Mutations in a minibinder directed at a ricin B lectin domain

The target is a ricin B lectin domain-containing protein from Agaricomycetes, possibly a single domain of it.

Target sequence: MMTITPGIYRIRNVATNQYLTPQGGYATAGRPVKFEDFNQEGAQKWKLGYFEELAGTYMIANYVTEVRLQPGIPASRRELPALEVNSVNFTWVIAQAPSGQGYFLVKGDEQDQVAEADATTGEPVLNDLDRSRGERRQMWIFEAAA

Starting binder, 68 residues: MARRYRIPADATPEELAAEIRRVAAELPPDDSLFRDIRRTARELLAAGESRDTLRNFLRDVYRYVEGE

The two are predicted to dock like this:
Amino acid sequence: MMTITPGIYRIRNVATNQYLTPQGGYATAGRPVKFEDFNQEGAQKWKLGYFEELAGTYMIANYVTEVRLQPGIPASRRELPALEVNSVNFTWVIAQAPSGQGYFLVKGDEQDQVAEADATTGEPVLNDLDRSRGERRQMWIFEAAA
Amino acid sequence: MARRYRIPADATPEELAAEIRRVAAELPPDDSLFRDIRRTARELLAAGESRDTLRNFLRDVYRYVEGE
Repeated sequence: MMTITPGIYRIRNVATNQYLTPQGGYATAGRPVKFEDFNQEGAQKWKLGYFEELAGTYMIANYVTEVRLQPGIPASRRELPALEVNSVNFTWVIAQAPSGQGYFLVKGDEQDQVAEADATTGEPVLNDLDRSRGERRQMWIFEAAA
Repeated sequence: MARRYRIPADATPEELAAEIRRVAAELPPDDSLFRDIRRTARELLAAGESRDTLRNFLRDVYRYVEGE
């Protein structure tokens, strides 16, 4: 199984063909993450590093401010958690999809929860892993950006 | 009720921290989102985050708890 080497990346969704980017191009604690077209700004870059205490997991930190990608608190129990950045040590498992089209971003402590481009809002959220494991909205490409 | 979870405009960082600890302690133990909220609360307080960050976090927690 191939793993993603620690380094600096832009993170692109297979379905939207857009990149995870802090809202407004500036990553501070609590800032929502959105999809945007490619740009050359440092805020669209993410540093992937291993988490020492749990083999096989990563922290994903914004390149400019080092706040970390995590699911936020949803506005109600009827809504999915939107992705945001924050000052906590949130971890992810990066697992290759069976199709080879990309990788799942799996919540580090909950194997059935993945990052997804929401079918309704088009925004990055955390949701249940599709049972077929073939949902392109749950697949991601890590493009080296050093 | 609508006024149950209000944050005074003049709340100090110490008052915000105390309220965050109280609310986090009262969350049910077996839900993964509540586990995430408790961990985030602990780490934000340990990091010495700004008054505004603590206030925004508490508001989001209150909104979620009251959102049913």

The target site comprises the loop from Gly72 to Arg77, the stretch from Glu84 to Phe90, and a charged patch of Lys107, Asp109 and Glu110. The binder meets it mainly through helices 2 and 3. All structures and binding effects here are predicted; none is measured. Each trial is compared with the reference, the best design so far.

1. With valine in place of binder Glu68, engagement of the target is predicted to persist essentially unchanged. Glutamate packs against target Arg77 and forms a salt bridge with it, whereas valine makes no lasting contact. This terminal charge pair therefore seems dispensable. The starting design remains the reference.

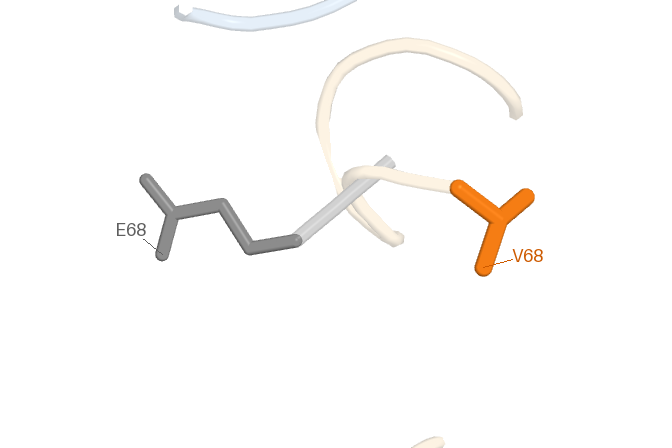
Valine in place of Glu68, with the old binder overlaid on the new pose and no target residue near enough to draw; close-ups show old side chains in gray, new ones in orange and target residues in blue. These views use one predicted model apiece and draw its polar contacts as dashes; the description keeps to bonds found in a majority of the models.

2. Glutamate in place of binder Asp36 has an unfavorable predicted effect on binding. Aspartate in helix 2 pairs with target Lys107 while lying near the like charge of Asp109. The variant has no reliable pose, suggesting that the longer acid fits poorly between these charges. It is discarded.

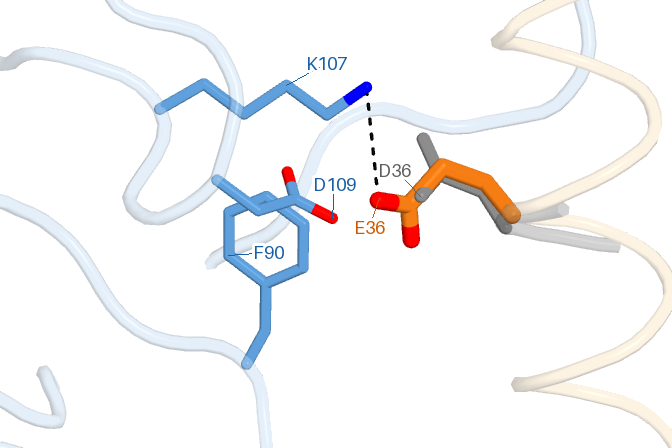
Glutamate in place of Asp36, with target Phe90, Lys107 and Asp109.

3. Alanine in place of binder Arg39 is, by prediction, probably neutral. Arginine only grazes target Phe90, and alanine only grazes Val88, so this helix 2 side chain appears to contribute little. The reference stands.

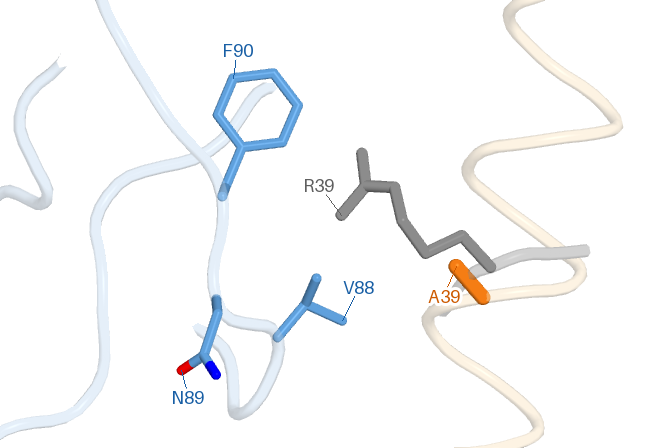
Alanine in place of Arg39, with target Val88, Asn89 and Phe90.

4. If the binder takes alanine in place of Val61 and leucine in place of Glu68, its predicted engagement is impaired. In the reference, Val61 in helix 3 lightly touches target Ile73, and Glu68 pairs with Arg77. The variant cannot be placed with confidence, and this trial alone does not separate the mutations. The pair is dropped.

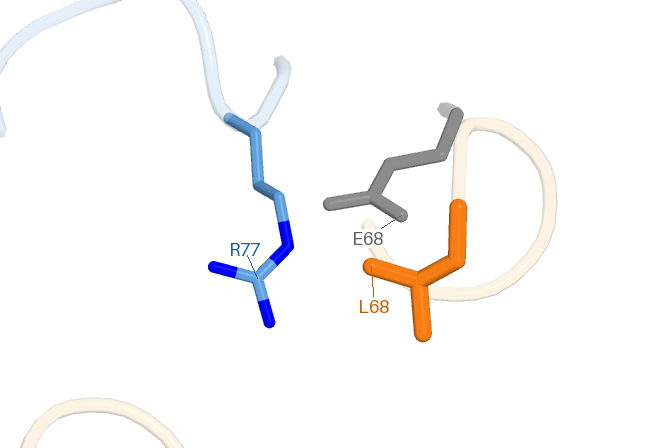
Leucine in place of Glu68, with target Arg77.

5. Tryptophan in place of binder Tyr64 is expected to give the target a looser partner. The tyrosine in helix 3 lies against target Ile73, Pro74, Ser76 and Arg77. No dependable pose emerges for tryptophan, whose larger ring may not fit this loop. Tyrosine stays.

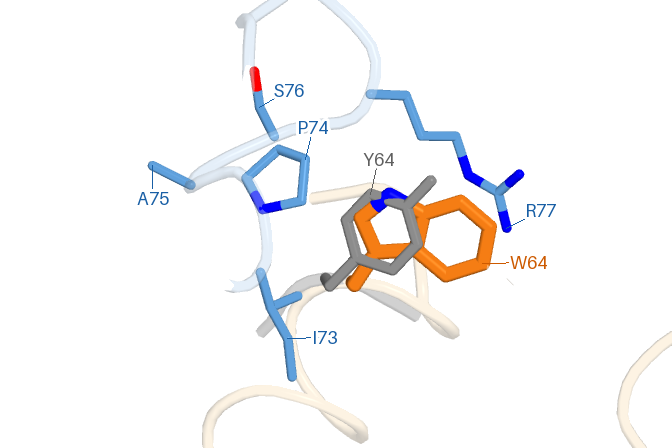
Tryptophan in place of Tyr64, with target Ile73 through Arg77.

6. Against the reference, a binder with arginine in place of Phe34, alanine in place of Ile37 and lysine in place of Arg39 loses on predicted affinity. Ile37 rests on target Ile73, while Phe34 and Arg39 only brush Arg77 and Phe90, respectively. The variant's pose is uncertain. Lost hydrophobic packing is a plausible cause, but no mutation is isolated and none is kept.

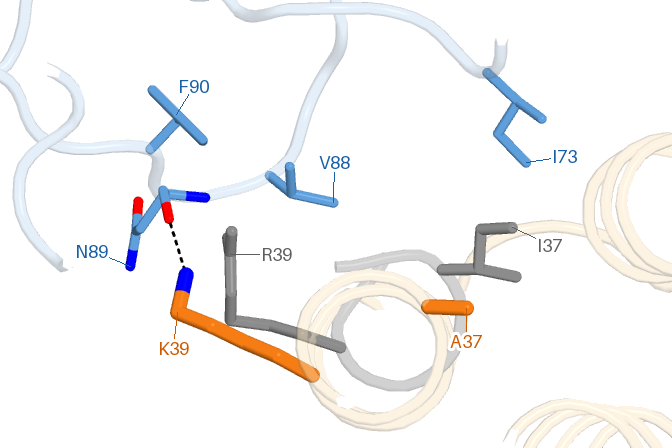
Lysine in place of Arg39 and alanine in place of Ile37, with target Ile73, Val88, Asn89 and Phe90.

7. With histidine in place of binder Glu43 and phenylalanine in place of Tyr64, computed engagement stays about the same. Histidine still packs on target Val88 but lacks the hydrogen bond to the Asn89 backbone. Phenylalanine preserves the tyrosine's loop contacts, and binder Asp31 gains a salt bridge to target Arg77. Gains and losses may cancel, and the reference is unchanged.

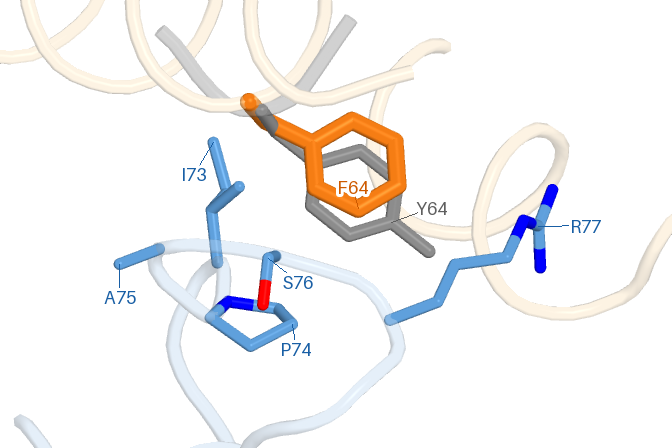
Phenylalanine in place of Tyr64, with target Ile73 through Arg77.

8. Glycine in place of binder Ser32, with histidines in place of Asp60 and Glu68, is computed to be unfavorable for binding. The original residues respectively hydrogen-bond to target Glu110, pack on Ile73 and pair with Arg77. Glycine removes a hydroxyl and may loosen helix 2, but without a trustworthy pose the cause is unresolved. The set is discarded.

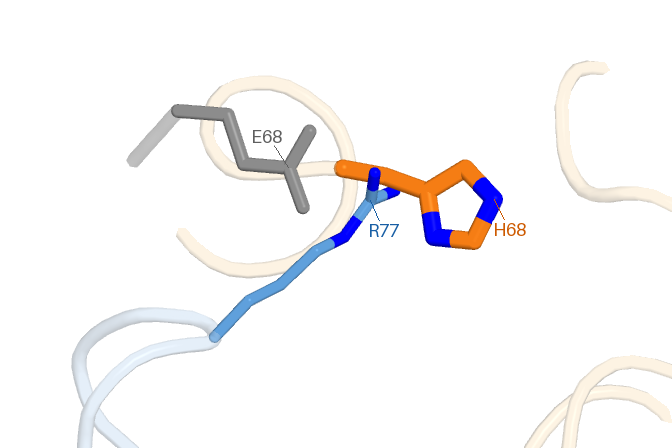
Histidine in place of Glu68, with target Arg77, the variant being overlaid on the earlier design's pose.

9. Glutamate in place of binder Ser32, asparagine in place of Glu43 and leucine in place of Phe57 together bring a probable impairment of predicted binding. No firm pose is found. Glutamate could repel target Glu110, the shorter asparagine might miss the Asn89 backbone, and leucine removes an aromatic ring from Ile73. Any of these could contribute, and none is retained.

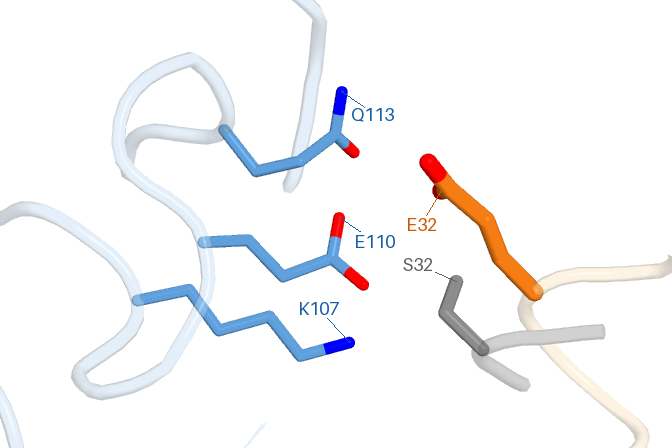
Glutamate in place of Ser32, with target Lys107, Glu110 and Gln113.

10. If the binder takes only leucine in place of Glu68, its engagement is predicted to be enhanced. Leucine gives up the salt bridge but still packs on target Arg77, perhaps along the aliphatic stretch that the shorter valine misses. The gain comes although binder Asp60 now lies near the like charge of target Glu84. In hindsight, Ala61 appears to be the liability in trial 4. This variant becomes the reference.

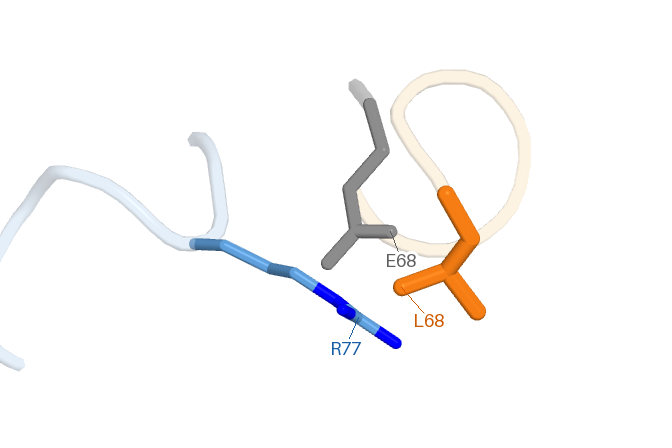
Leucine in place of Glu68, with target Arg77.

11. Glutamine in place of binder Glu43 and tyrosine in place of Phe57 are expected to give the target a tighter partner. Glutamine keeps the packing on target Val88 and the hydrogen bond to the Asn89 backbone without a charge, and tyrosine stays on Ile73. Binder Val61 now packs on Ile73 too, Asp60 no longer crowds target Glu84, and binder Arg63 leaves target Ala75. The credit cannot be divided, and both mutations enter the reference.

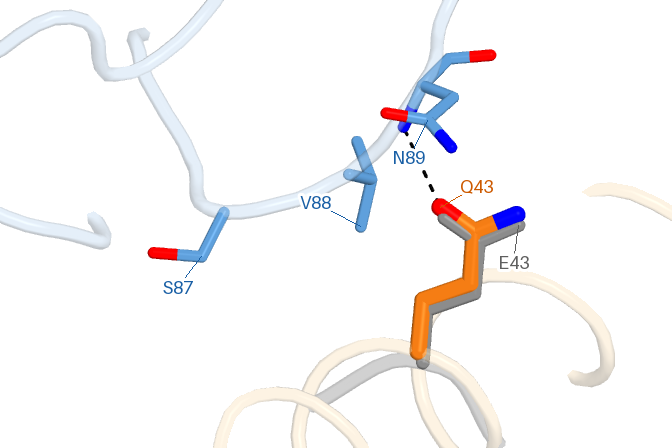
Glutamine in place of Glu43, with target Ser87, Val88 and Asn89.

12. Against the reference, alanine in place of binder Arg22 loses on predicted affinity. Neither side chain at this helix 1 position makes steady contact with the target, so the contacts offer no explanation. Arginine is kept.

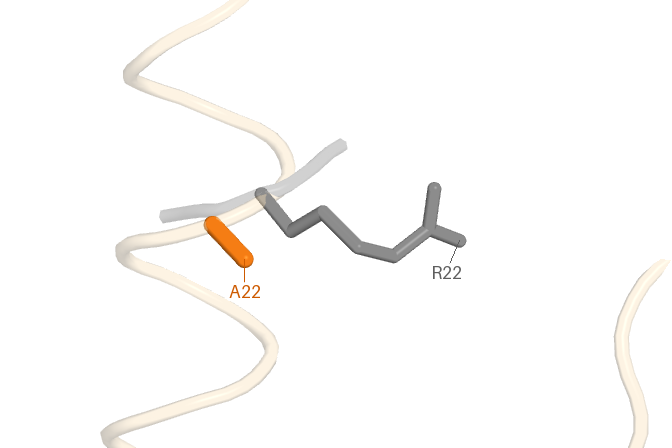
Alanine in place of Arg22, with no target residue near enough to draw.

13. With glutamine in place of binder Asp36, glycine in place of Thr40 and arginine in place of Asp60, predicted engagement wanes sharply. Glutamine trades the salt bridge for hydrogen bonds to target Lys107 and the Pro71 backbone, and glycine scarcely reaches Val88. Arginine pairs with target Glu84, and binder Leu44 meets Val88. However, binder Ser32 loses its bond to target Glu110, and binder Glu49 and Val61 lose their packing on Ser87 and Ile73. A weaker hold by helix 2 may outweigh the additions. The variant is dropped.

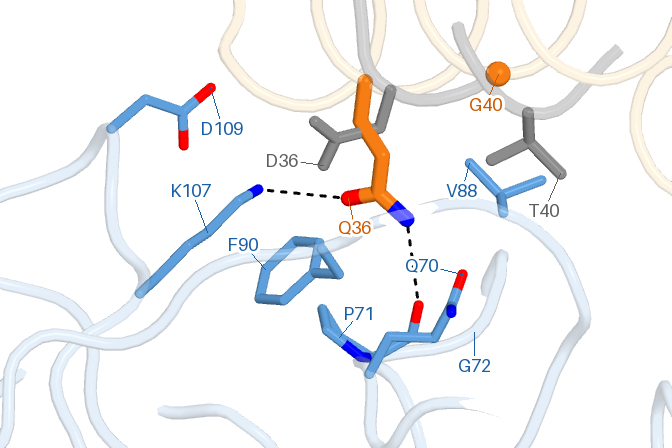
Glutamine in place of Asp36 and glycine in place of Thr40, with target residues including Gln70, Pro71, Val88 and Lys107.

14. Arginine in place of binder Asp60, alanine in place of Val61 and serine in place of Gly67 have a strongly favorable predicted effect. Arginine exchanges packing on target Ile73 for a salt bridge to Glu84, and alanine largely withdraws from Ile73. Serine packs on target Ser76, where glycine only grazed Arg77, and binder Ser32 adds a hydrogen bond to target Lys107. Charge complementarity with helix 2 intact is an attractive explanation, though no mutation is isolated. All three enter the reference.

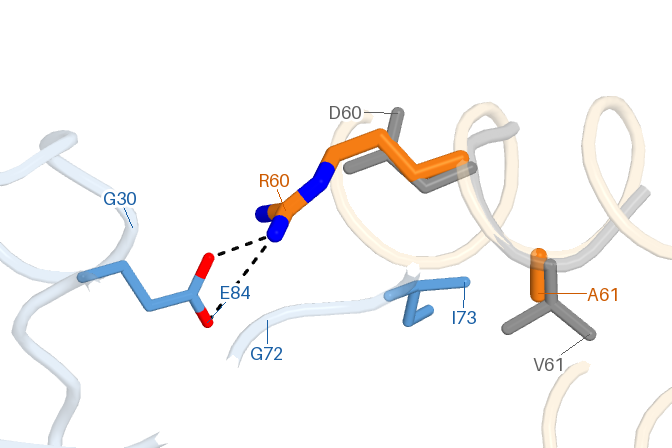
Arginine in place of Asp60 and alanine in place of Val61, with target Gly30, Gly72, Ile73 and Glu84.

15. Serine in place of binder Ala2, alanine in place of Val23 and phenylalanine in place of Tyr64 bring a large predicted impairment. Positions 2 and 23 make no steady target contact, and phenylalanine keeps the loop contacts. Helix 2 seems to shift: binder Asp31 and Phe34 engage target Arg77 and binder Arg35 pairs with Glu110, while binder Ser32, Thr40 and Leu44 lose contacts with Lys107, Val88 and Ser87, respectively. Given trial 7, phenylalanine cannot be blamed with confidence. The reference stands.

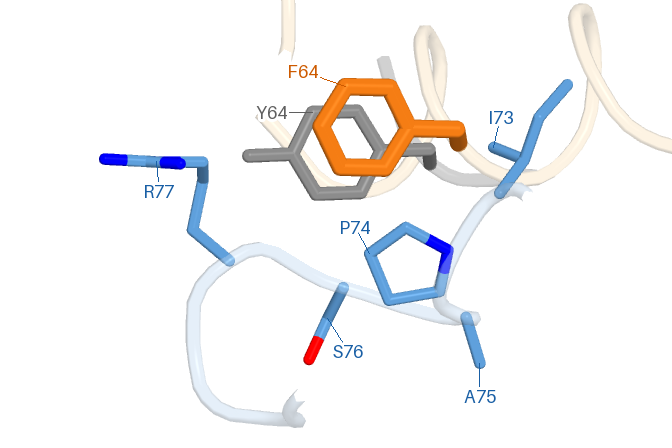
Phenylalanine in place of Tyr64, with target Ile73 through Arg77.

16. If the binder takes leucine in place of Val65, its modelled engagement is impaired. Neither residue in helix 3 holds a target contact, and binder Arg63 regains packing on target Ala75. These contacts do not account for the loss. Valine stays.

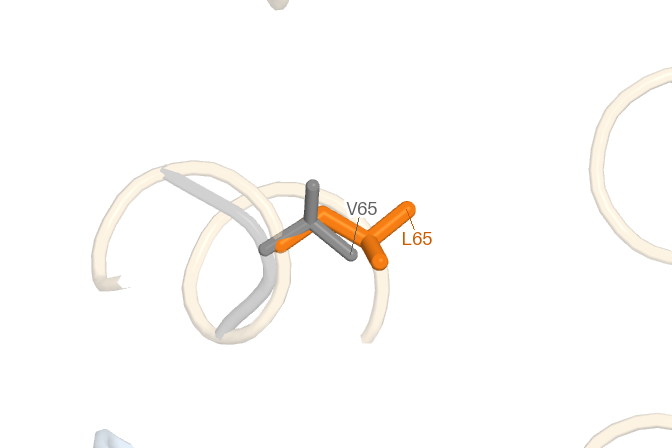
Leucine in place of Val65, with no target residue near enough to draw.

17. Glycine in place of binder Thr40 is expected to give the target a much looser partner. In the reference, threonine hydrogen-bonds to target Gln70 and packs on Val88. Glycine can do neither and may destabilize helix 2, and no reliable pose remains. It may likewise have contributed to the loss in trial 13. Threonine is retained.

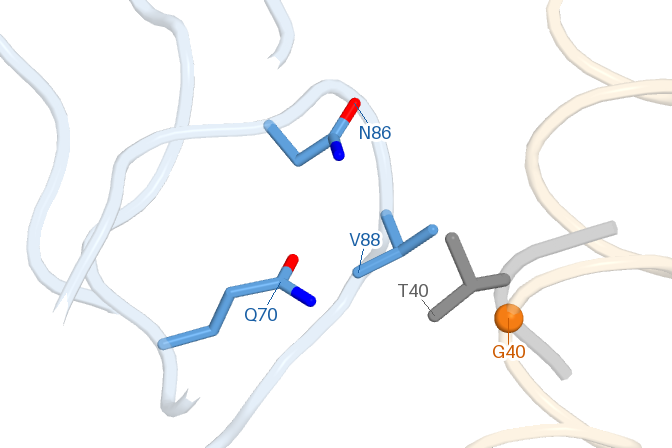
Glycine in place of Thr40, with target Gln70, Asn86 and Val88.

The best design is that of trial 14, carrying Gln43, Tyr57, Arg60, Ala61, Ser67 and Leu68. Its interface is modelled with confidence, and its predicted binding far exceeds that of the start.

Final sequence: MARRYRIPADATPEELAAEIRRVAAELPPDDSLFRDIRRTARQLLAAGESRDTLRNYLRRAYRYVESL

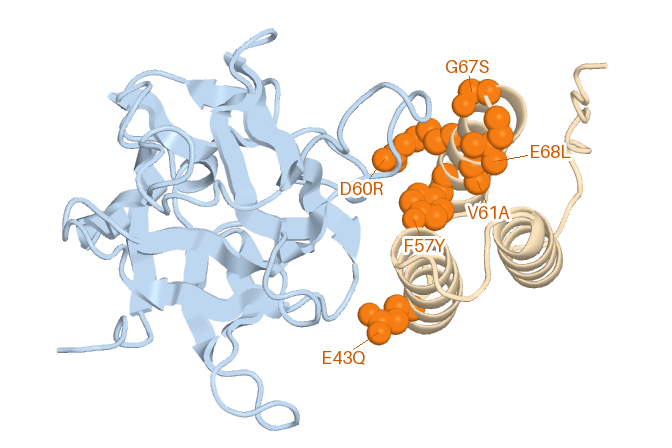
The final complex, with the target in pale blue, the binder in pale orange and side chains that differ from the start as orange spheres.

The predictions favor a binder that covers target Ile73 and Pro74 with hydrophobic and aromatic side chains, here Leu33, Ile37, Tyr57 and a single aromatic ring at position 64. Along helix 2, they favor a short acid at 36 for target Lys107 and threonine at 40 for Gln70 and Val88. The best design also uses Ser32 to hydrogen-bond to target Lys107 and Glu110, Gln43 to reach the Asn89 backbone, and Leu44 and Glu49 to meet Ser87. Toward the C-terminus, leucine at 68 is preferred to glutamate against target Arg77. Arginine at 60 opposite target Glu84 and serine at 67 beside Ser76 are supported only in combination with Ala61.

The predictions disfavor glycine at binder position 40, glutamate at 36 and tryptophan at 64. They also caution against alanine at 22 and leucine at 65, since residues without steady target contact can still matter.